# A nanobody against a PqqD family protein

The most distinctive residue of this site was a glycine in a helix. With no side chain, it left a hollow in the surface of the target, a PqqD family protein from Candidatus Portnoybacteria. Every structure and outcome described here was computed, by predicting the complex and assessing its interface, and none was measured.

Target sequence: MEKLNSIYRKNPTVVTKKIGDRIIIVPTQQQTNDFESVFSLNDMAAGIWVMIDGQTPLSTIKERIFQTFDVAPKQAHKDLTDFVLRLKGLNMILLC

Starting nanobody: EVQLVESGGGLVQAGGSLRLSCVASGITVEDSMIAWYRQPPGNERDWVATIFRSSRRYADSVKGRFTVSRDNAKNTLYLQMNSLEPEDTATYYCWDYQNKIWGQGTLVTVSS

Folding the sequences together gives this model.
């Protein structure tokens, strides 16, 4: 599991799109066999995604989740770490 | 260029109400995570409220008295402040978390 002092940036090979009220992440051309490379975000995931900027450690992002969404601090920690792990596995963020 | 401009501050008696505006340019407030902060005279900036999509959160000191809202067509955020107390006296700022940009602030003075 990643340390809370880690800083991530978005992979420049993906873009963020809004379609209606949905926020999605779309790879730009990195996979030859993937015809549905979109990743749809709920509100909390969208908030985390907004804060991944190459300058903000995960600990600060966690505090901002608590100040933005009605979640308990322990649940905010779990939601953040689970989502970061998933984004890493999908190569959507890069460790700085 | 991203810019946030606060307005609506002024002098109000305790128990009164004010509505502050934060007009944004260079971003779309509908898609942004933006907070209101306030800086009492001689003190550090304190978090007041955050709005992001359907989520709204408030500091305990203002909960039940302040309401944050958004008008997407005008690209504007509002802070409705009711039941104002002298302790609410501060310069109020918008903060955009993604671009790390403050507005210039608007002064609210609550007299007893």
């Amino acid at each position: 599991m990643e340390k809370l002092n880690s800083i991530y940036r978005k992979n420049p090979t993906v873009v963020t799109k809004k379609i209606g009220d949905r926020i999605i992440i779309v790879p730009t051309q990195q996979q030859t066999n993937d015809f549905e490379s979109v990743f749809s975000l709920n509100d909390m995931a969208a908030g985390i995604w907004v804060m991944i900027d190459g300058q903000t450690p995960l600990s600060t992002i966690k505090e901002r989740i608590f100040q933005t969404f009605d979640v308990a601090p322990k649940q905010a920690h779990k939601d953040l770490t689970d989502f970061v792990l998933r984004l890493k596995g999908l190569n959507m963020i890069l460790l700085c | 260029e991203v810019q946030l401009v606060e307005s609506g501050g002024g002098l109000v008696q305790a128990g009164g109400s004010l509505r502050l505006s934060c007009v944004a340019s260079g971003i779309t407030v509908e898609d942004s995570m933006i907070a209101w902060y306030r800086q009492p005279p001689g003190n550090e900036r304190d978090w007041v409220a955050t709005i992001f999509r359907s989520s709204r959160r408030y500091a305990d000191s203002v909960k039940g008295r302040f309401t944050v809202s958004r008008d997407n067509a005008k690209n504007t955020l509002y802070l409705q402040m009711n039941s104002l107390e002298p302790e609410d006296t501060a310069t109020y700022y918008c903060w955009d978390y993604q671009n790390k940009i403050w507005g210039q602030g608007t002064l609210v003075t609550v007299s007893s």

Numbering runs sequentially along each chain, not by an antibody scheme. The glycine was target Gly47, and the binder's Met33 and Phe52 both lay against it. The binder's CDR2 also reached the target's acidic pair, Asp21 and Asp43, and the stretch from Phe66 to Asp70, where a helix ends in a loop. CDR1 paired with target Lys18, while CDR3 met target Val50, Asp53, Thr56 and Arg64. Each mutant was made from the working design, meaning the best one so far.

## CDR2, from the acidic pair to the helix end

Arg53Lys in CDR2, together with Tyr97Phe in CDR3, gave a predicted loss. Lys53 kept the arginine's hydrogen bond to the backbone of target Asp21 and still touched Asp43, but no longer formed a salt bridge with it. Phe97 rested on target Arg64 as the tyrosine had. The missing salt bridge seemed the likelier cause, although the two substitutions were not separated.

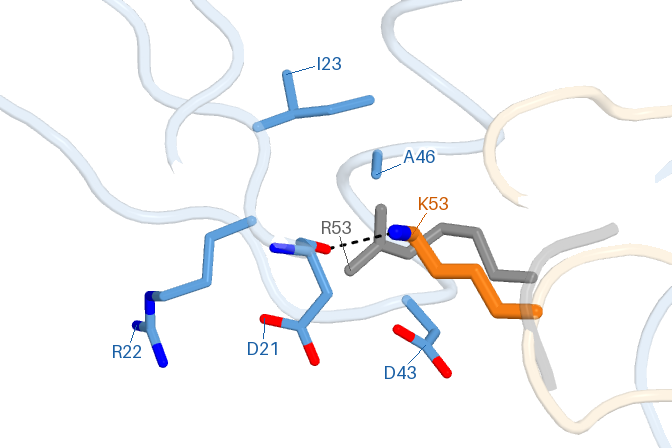
Arg53Lys near target Asp21 and Asp43, with the old side chain in gray, the new one in orange and target residues in blue. The close-ups each come from a single predicted structure, whose polar contacts are dashed; only those that persist from model to model count as bonds in the text.

Combining Thr50Tyr, Phe52Tyr and Arg53Lys in CDR2 produced a large predicted loss. The binder could no longer be placed reliably, so there were no new contacts to inspect. Its Thr50 had hydrogen-bonded to the backbone of target Gln67, and its Phe52 had sat among target Ala46, Gly47, Val50, Thr68 and Phe69. Two larger side chains may have crowded this close approach.

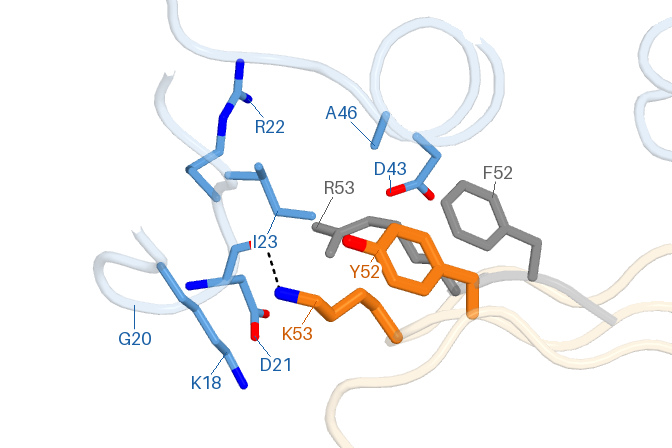
Phe52Tyr and Arg53Lys, shown with target Lys18, Asp21, Asp43 and Ala46.

Arg57Lys, alone in CDR2, brought a predicted gain and was carried forward. Both side chains hydrogen-bonded to the backbone of target Phe66 and Phe69 and lay along Gln67 and Thr68, but the lysine gave up the packing against Phe69 and Asp70. The end of a helix exposes carbonyl oxygens, which suit a positively charged donor. Both residues offer that chemistry, and the contacts did not explain why lysine did better.

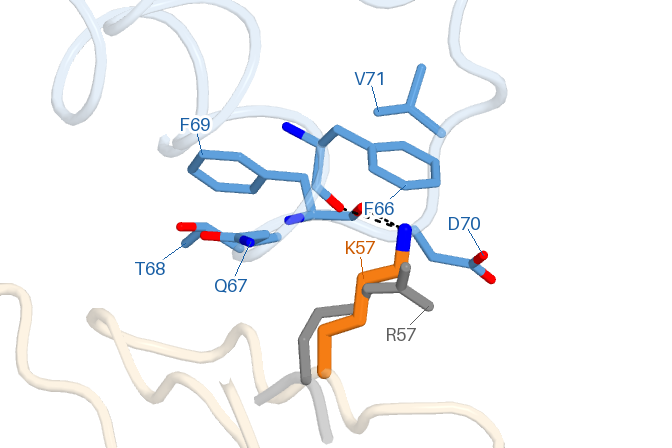
Arg57Lys beside the target stretch from Phe66 to Val71.

## The central patch and the flanking CDR1 and CDR3

A mutant with Asp31Gln in CDR1, Phe52Gly and Tyr97Phe showed a large predicted loss. No dependable binding arrangement emerged. In the working design, Asp31 had paired with target Lys18, Phe52 had covered target Ala46, Gly47 and Phe69, and Tyr97 had acquired a hydrogen bond to target Gln67. Removing the central ring was plausibly the most damaging change, but any of the three could have contributed.

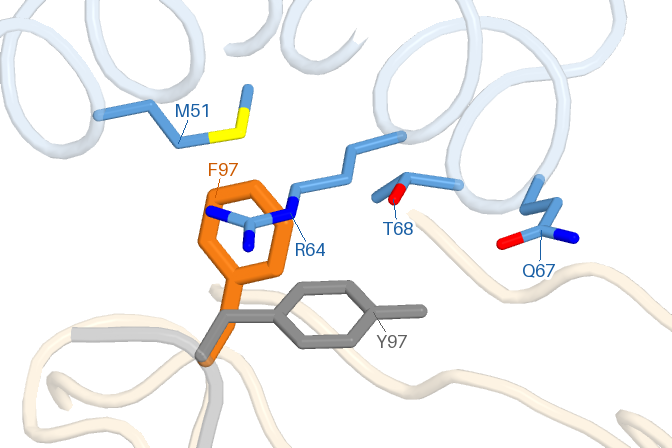
Tyr97Phe, with the mutant laid onto the earlier design's pose, near target Met51, Arg64, Gln67 and Thr68.

Met33Glu, a single substitution in CDR1, also caused a large predicted loss, and the binder's position became uncertain. The methionine had nestled against target Gly47, Met51 and Thr68. Glutamate has a similar reach, but burying its charge against this largely nonpolar patch probably cost too much.

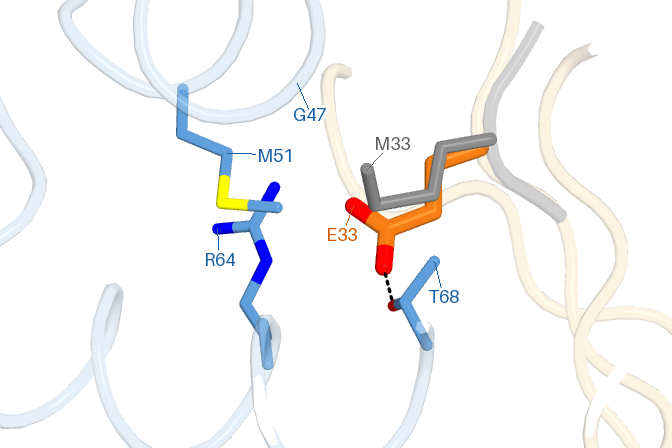
Met33Glu among target Gly47, Met51, Arg64 and Thr68.

For Asp31Ser, Arg53Val and Tyr97Phe together, the predicted loss was large. Ser31 still touched Lys18 on a target strand, and Val53 still touched target Asp43, but both salt bridges were gone, as was the bond to the Asp21 backbone. Phe97 stayed on target Arg64 without bonding to Gln67. A new hydrogen bond from binder Tyr37 to target Arg64 apparently could not offset so much lost polar pairing.

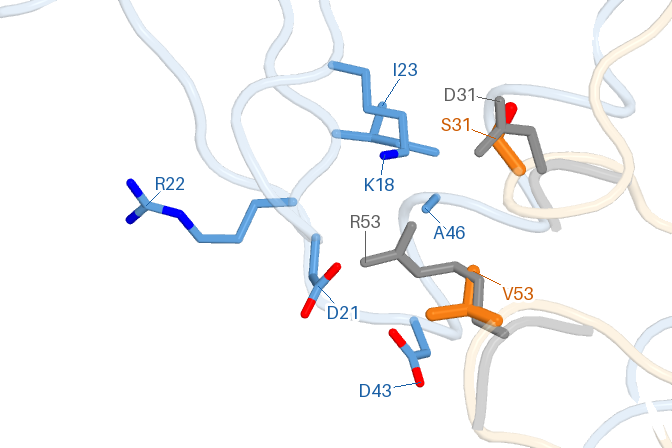
Arg53Val and Asp31Ser with target Lys18, Asp21 and Asp43.

The CDR3 pair Tyr97Lys and Gln98Arg led to a large predicted loss. Lys97 left target Arg64 and Gln67 for Met51, forming a salt bridge with Asp53 and a hydrogen bond with Thr56. Arg98 lay on target Val50 as the glutamine had, while binder Met33 lost touch with target Thr68. The new contacts looked reasonable and did not readily explain the result, though two more positive charges beside binder Lys100 may have been unfavorable.

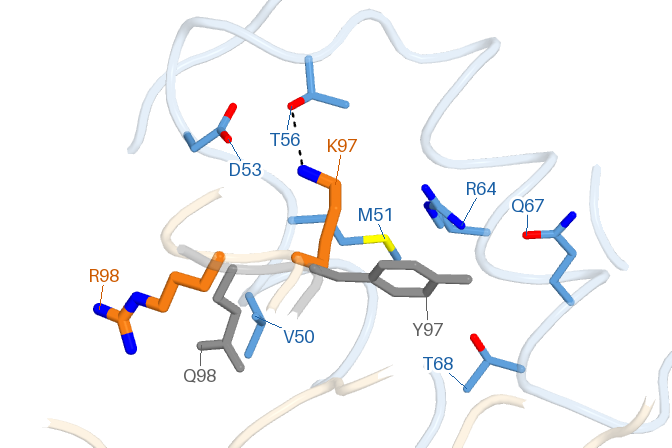
Tyr97Lys and Gln98Arg facing target Val50, Met51, Asp53, Thr56 and Arg64.

Ser32Ala, Ser54Lys and Gln98Val, one in each CDR, yielded a predicted gain, and all three entered the working design. Binder position 32 made no consistent target contact before or after. Lys54 gave up the serine's hydrogen bond to target Asp43 and only grazed the acidic pair, while Val98 kept the contact with target Val50. A nonpolar partner for that valine, or a positive charge near the aspartates, may have helped, but no single substitution could be credited.

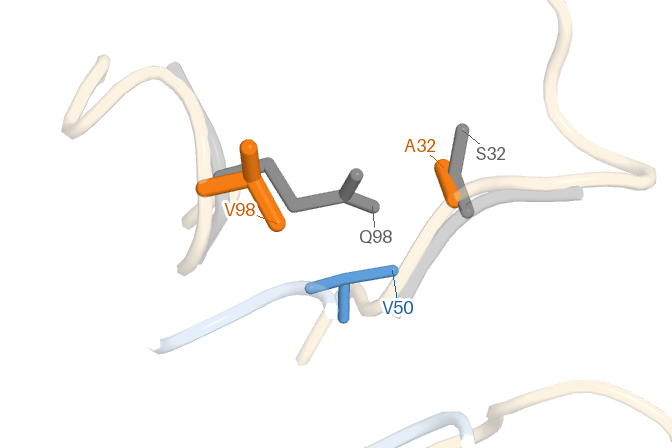
Gln98Val and Ser32Ala, shown with target Val50.

## The helix end and the neighboring hollow

Lys57Asn left the prediction essentially unchanged, so the working design kept its lysine. Asparagine made the same hydrogen bonds to the backbone of target Phe66 and Phe69 and added packing against Phe69 and Asp70. That a neutral amide served about as well suggested that donating hydrogen bonds mattered more here than carrying a charge.

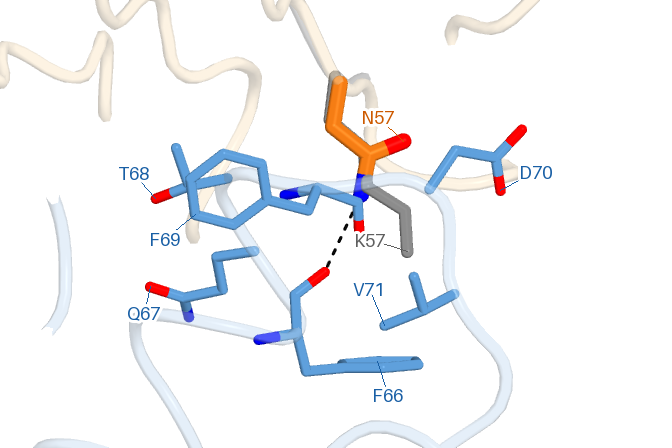
Lys57Asn alongside target Phe66, Gln67, Thr68, Phe69 and Asp70.

With Phe52Leu came a large predicted loss. The phenylalanine had spanned target Ala46, Gly47, Thr68 and Phe69, whereas the leucine mutant had no trustworthy placement. Since nothing else changed, a hydrophobic side chain alone was evidently not enough. A flat ring can lie on the backbone that a glycine exposes, and the smaller, branched leucine probably could not cover the same surface.

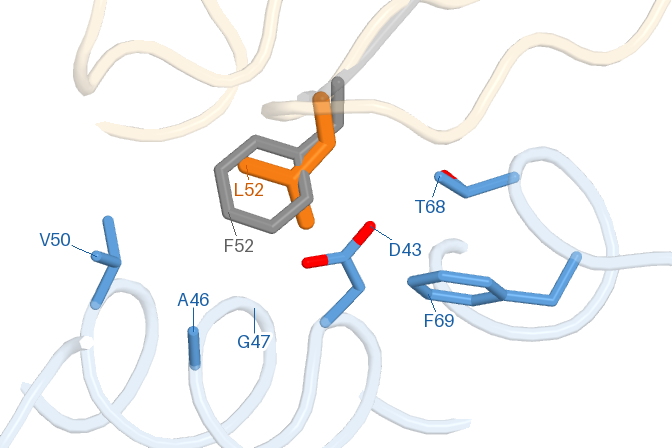
Phe52Leu with target Ala46, Gly47, Val50, Thr68 and Phe69.

Lys57Pro resulted in a large predicted loss. Proline has no donor to offer, and it lost both bonds to the target backbone, keeping only a contact with Thr68. The bond from binder Thr50 to target Gln67 went as well, so the disturbance seemed to spread across CDR2.

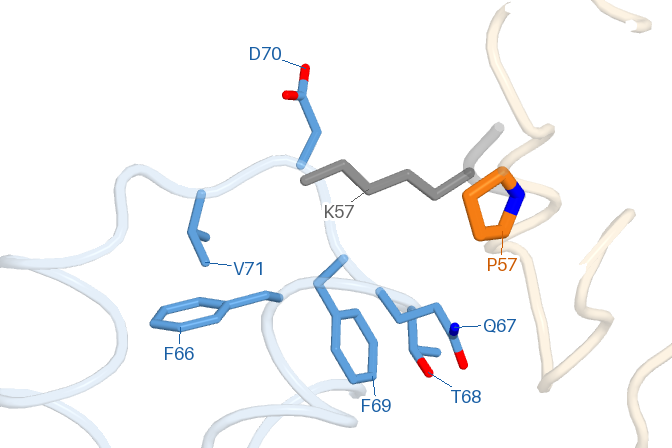
Lys57Pro next to target residues Phe66 through Val71.

Lys57Phe likewise gave a large predicted loss. The ring abandoned the backbone bonds and settled on target Gly47, Met51, Thr68 and Phe69 as the binder shifted. Binder Met33 lost its contacts with Gly47 and Met51, and binder Thr50 lost its bond to target Gln67. The new ring appeared to compete for a patch that was already occupied.

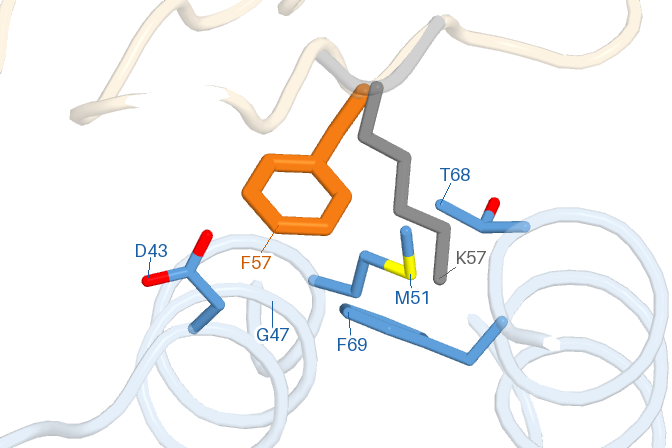
Lys57Phe, with the old binder laid onto the new pose, near target Gly47, Met51, Thr68 and Phe69.

When Lys57Tyr was paired with Tyr97Lys, the outcome was a large predicted loss. Tyr57 lay along target Gln67 to Asp70 but made neither backbone bond. Lys97 this time preserved the contacts with target Arg64 and Gln67 and added a backbone hydrogen bond to Arg64. Position 57 was therefore the more obvious suspect, although Lys97 could not be cleared.

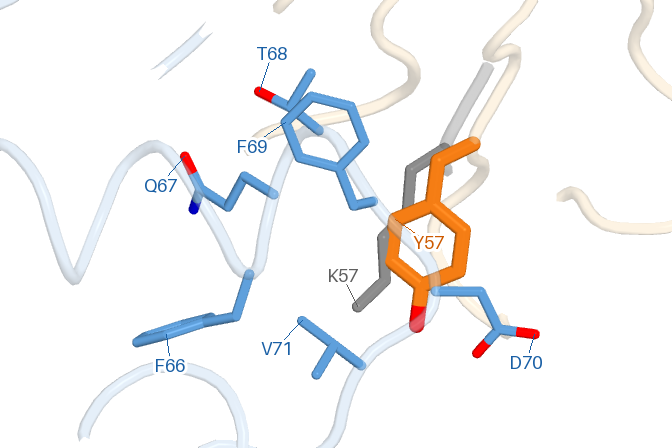
Lys57Tyr against the target segment from Phe66 to Val71.

## CDR2 and the CDR3 contact at target Arg64

Phe52Tyr, Lys54Ser and Tyr97Lys together produced a large predicted loss. Tyr52 kept the ring's packing and added a hydrogen bond to the backbone of target Gly47. Ser54 regained its bond to target Asp43, and Lys97 again held target Arg64 and Gln67. These contacts did not account for the outcome. Possible hidden costs included burying a hydroxyl, removing a positive charge near the aspartates and placing one beside Arg64.

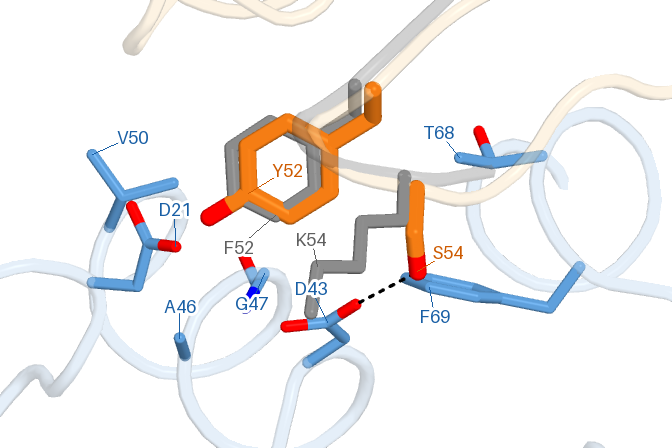
Phe52Tyr and Lys54Ser with target Asp21, Asp43, Gly47 and Phe69.

The CDR2 substitutions Phe52Ile and Arg56Ala brought a large predicted loss, leaving the complex without a reliable arrangement. Binder Arg56 had only brushed target Thr68, whereas Phe52 had filled the hollow. The result resembled that of the leucine mutant and pointed to the missing ring, though an effect of Ala56 was not excluded.

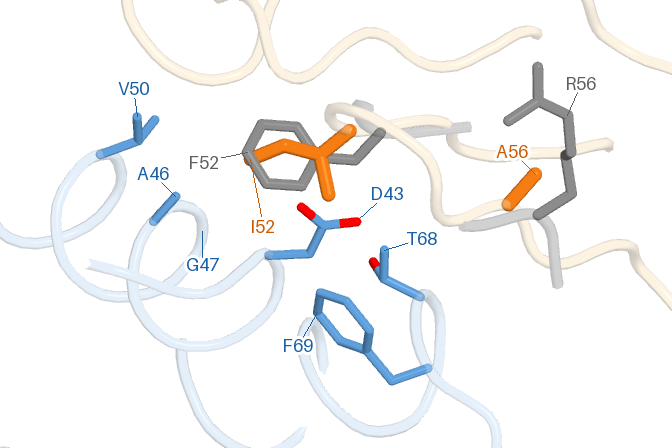
Phe52Ile and Arg56Ala near target Ala46, Gly47, Thr68 and Phe69.

Lys54Arg with Tyr97Asn gave a predicted gain, and both were kept. Where the lysine had scarcely reached the target's acidic pair, Arg54 formed salt bridges with both Asp21 and Asp43, as its broad guanidinium group is well shaped to do. Asn97 lost the tyrosine's bond to target Gln67 but stayed against Arg64 and hydrogen-bonded to it. Either substitution, or both, could have supplied the gain.

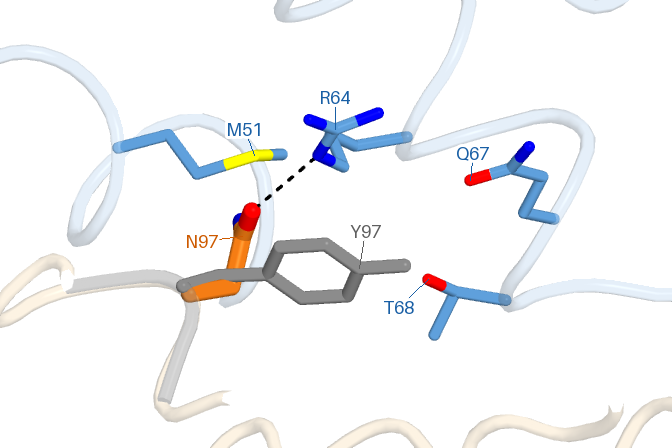
Tyr97Asn beside target Met51, Arg64, Gln67 and Thr68.

## The whole interface

That mutant was the best design overall, with a confidently modelled interface and a large predicted gain over the start. It carried Ser32Ala, Ser54Arg, Arg57Lys, Tyr97Asn and Gln98Val.

Final sequence: EVQLVESGGGLVQAGGSLRLSCVASGITVEDAMIAWYRQPPGNERDWVATIFRRSRKYADSVKGRFTVSRDNAKNTLYLQMNSLEPEDTATYYCWDNVNKIWGQGTLVTVSS

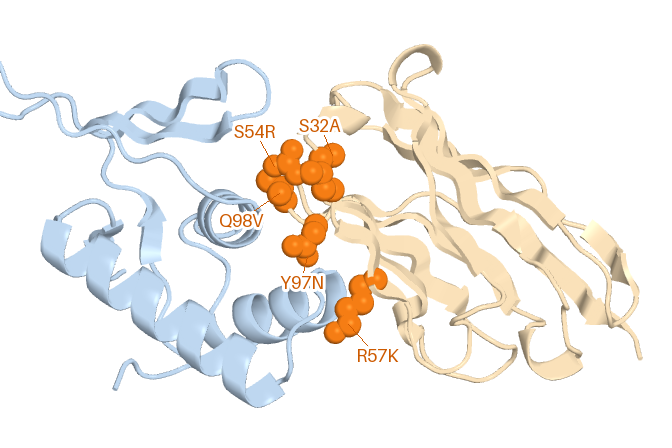
The final complex, with the target in pale blue, the binder in pale orange and the side chains that differ from the start as orange spheres.

The predictions favored a nonpolar center over target Gly47, built from binder Phe52 and Met33. Leucine at 52 and glutamate at 33 each caused a large predicted loss alone, and every combination that replaced Phe52 also fared poorly. At binder position 57 they favored a donor able to reach the backbone of target Phe66 and Phe69, with lysine ahead of arginine and asparagine about level with lysine. Proline and aromatic rings, which lost those bonds, were the residues to avoid there. Binder Thr50 held the same helix end through the backbone of Gln67.

The evidence around this center was less direct, because the substitutions came in groups. There the predictions favored arginines at binder positions 53 and 54 for target Asp21 and Asp43, an aspartate at 31 for target Lys18, a neutral asparagine at 97 for target Arg64 and a small nonpolar valine at 98 for target Val50. Binder Lys100 paired with target Asp53 and was never varied, but every mutant that added positive charge to CDR3 showed a large predicted loss.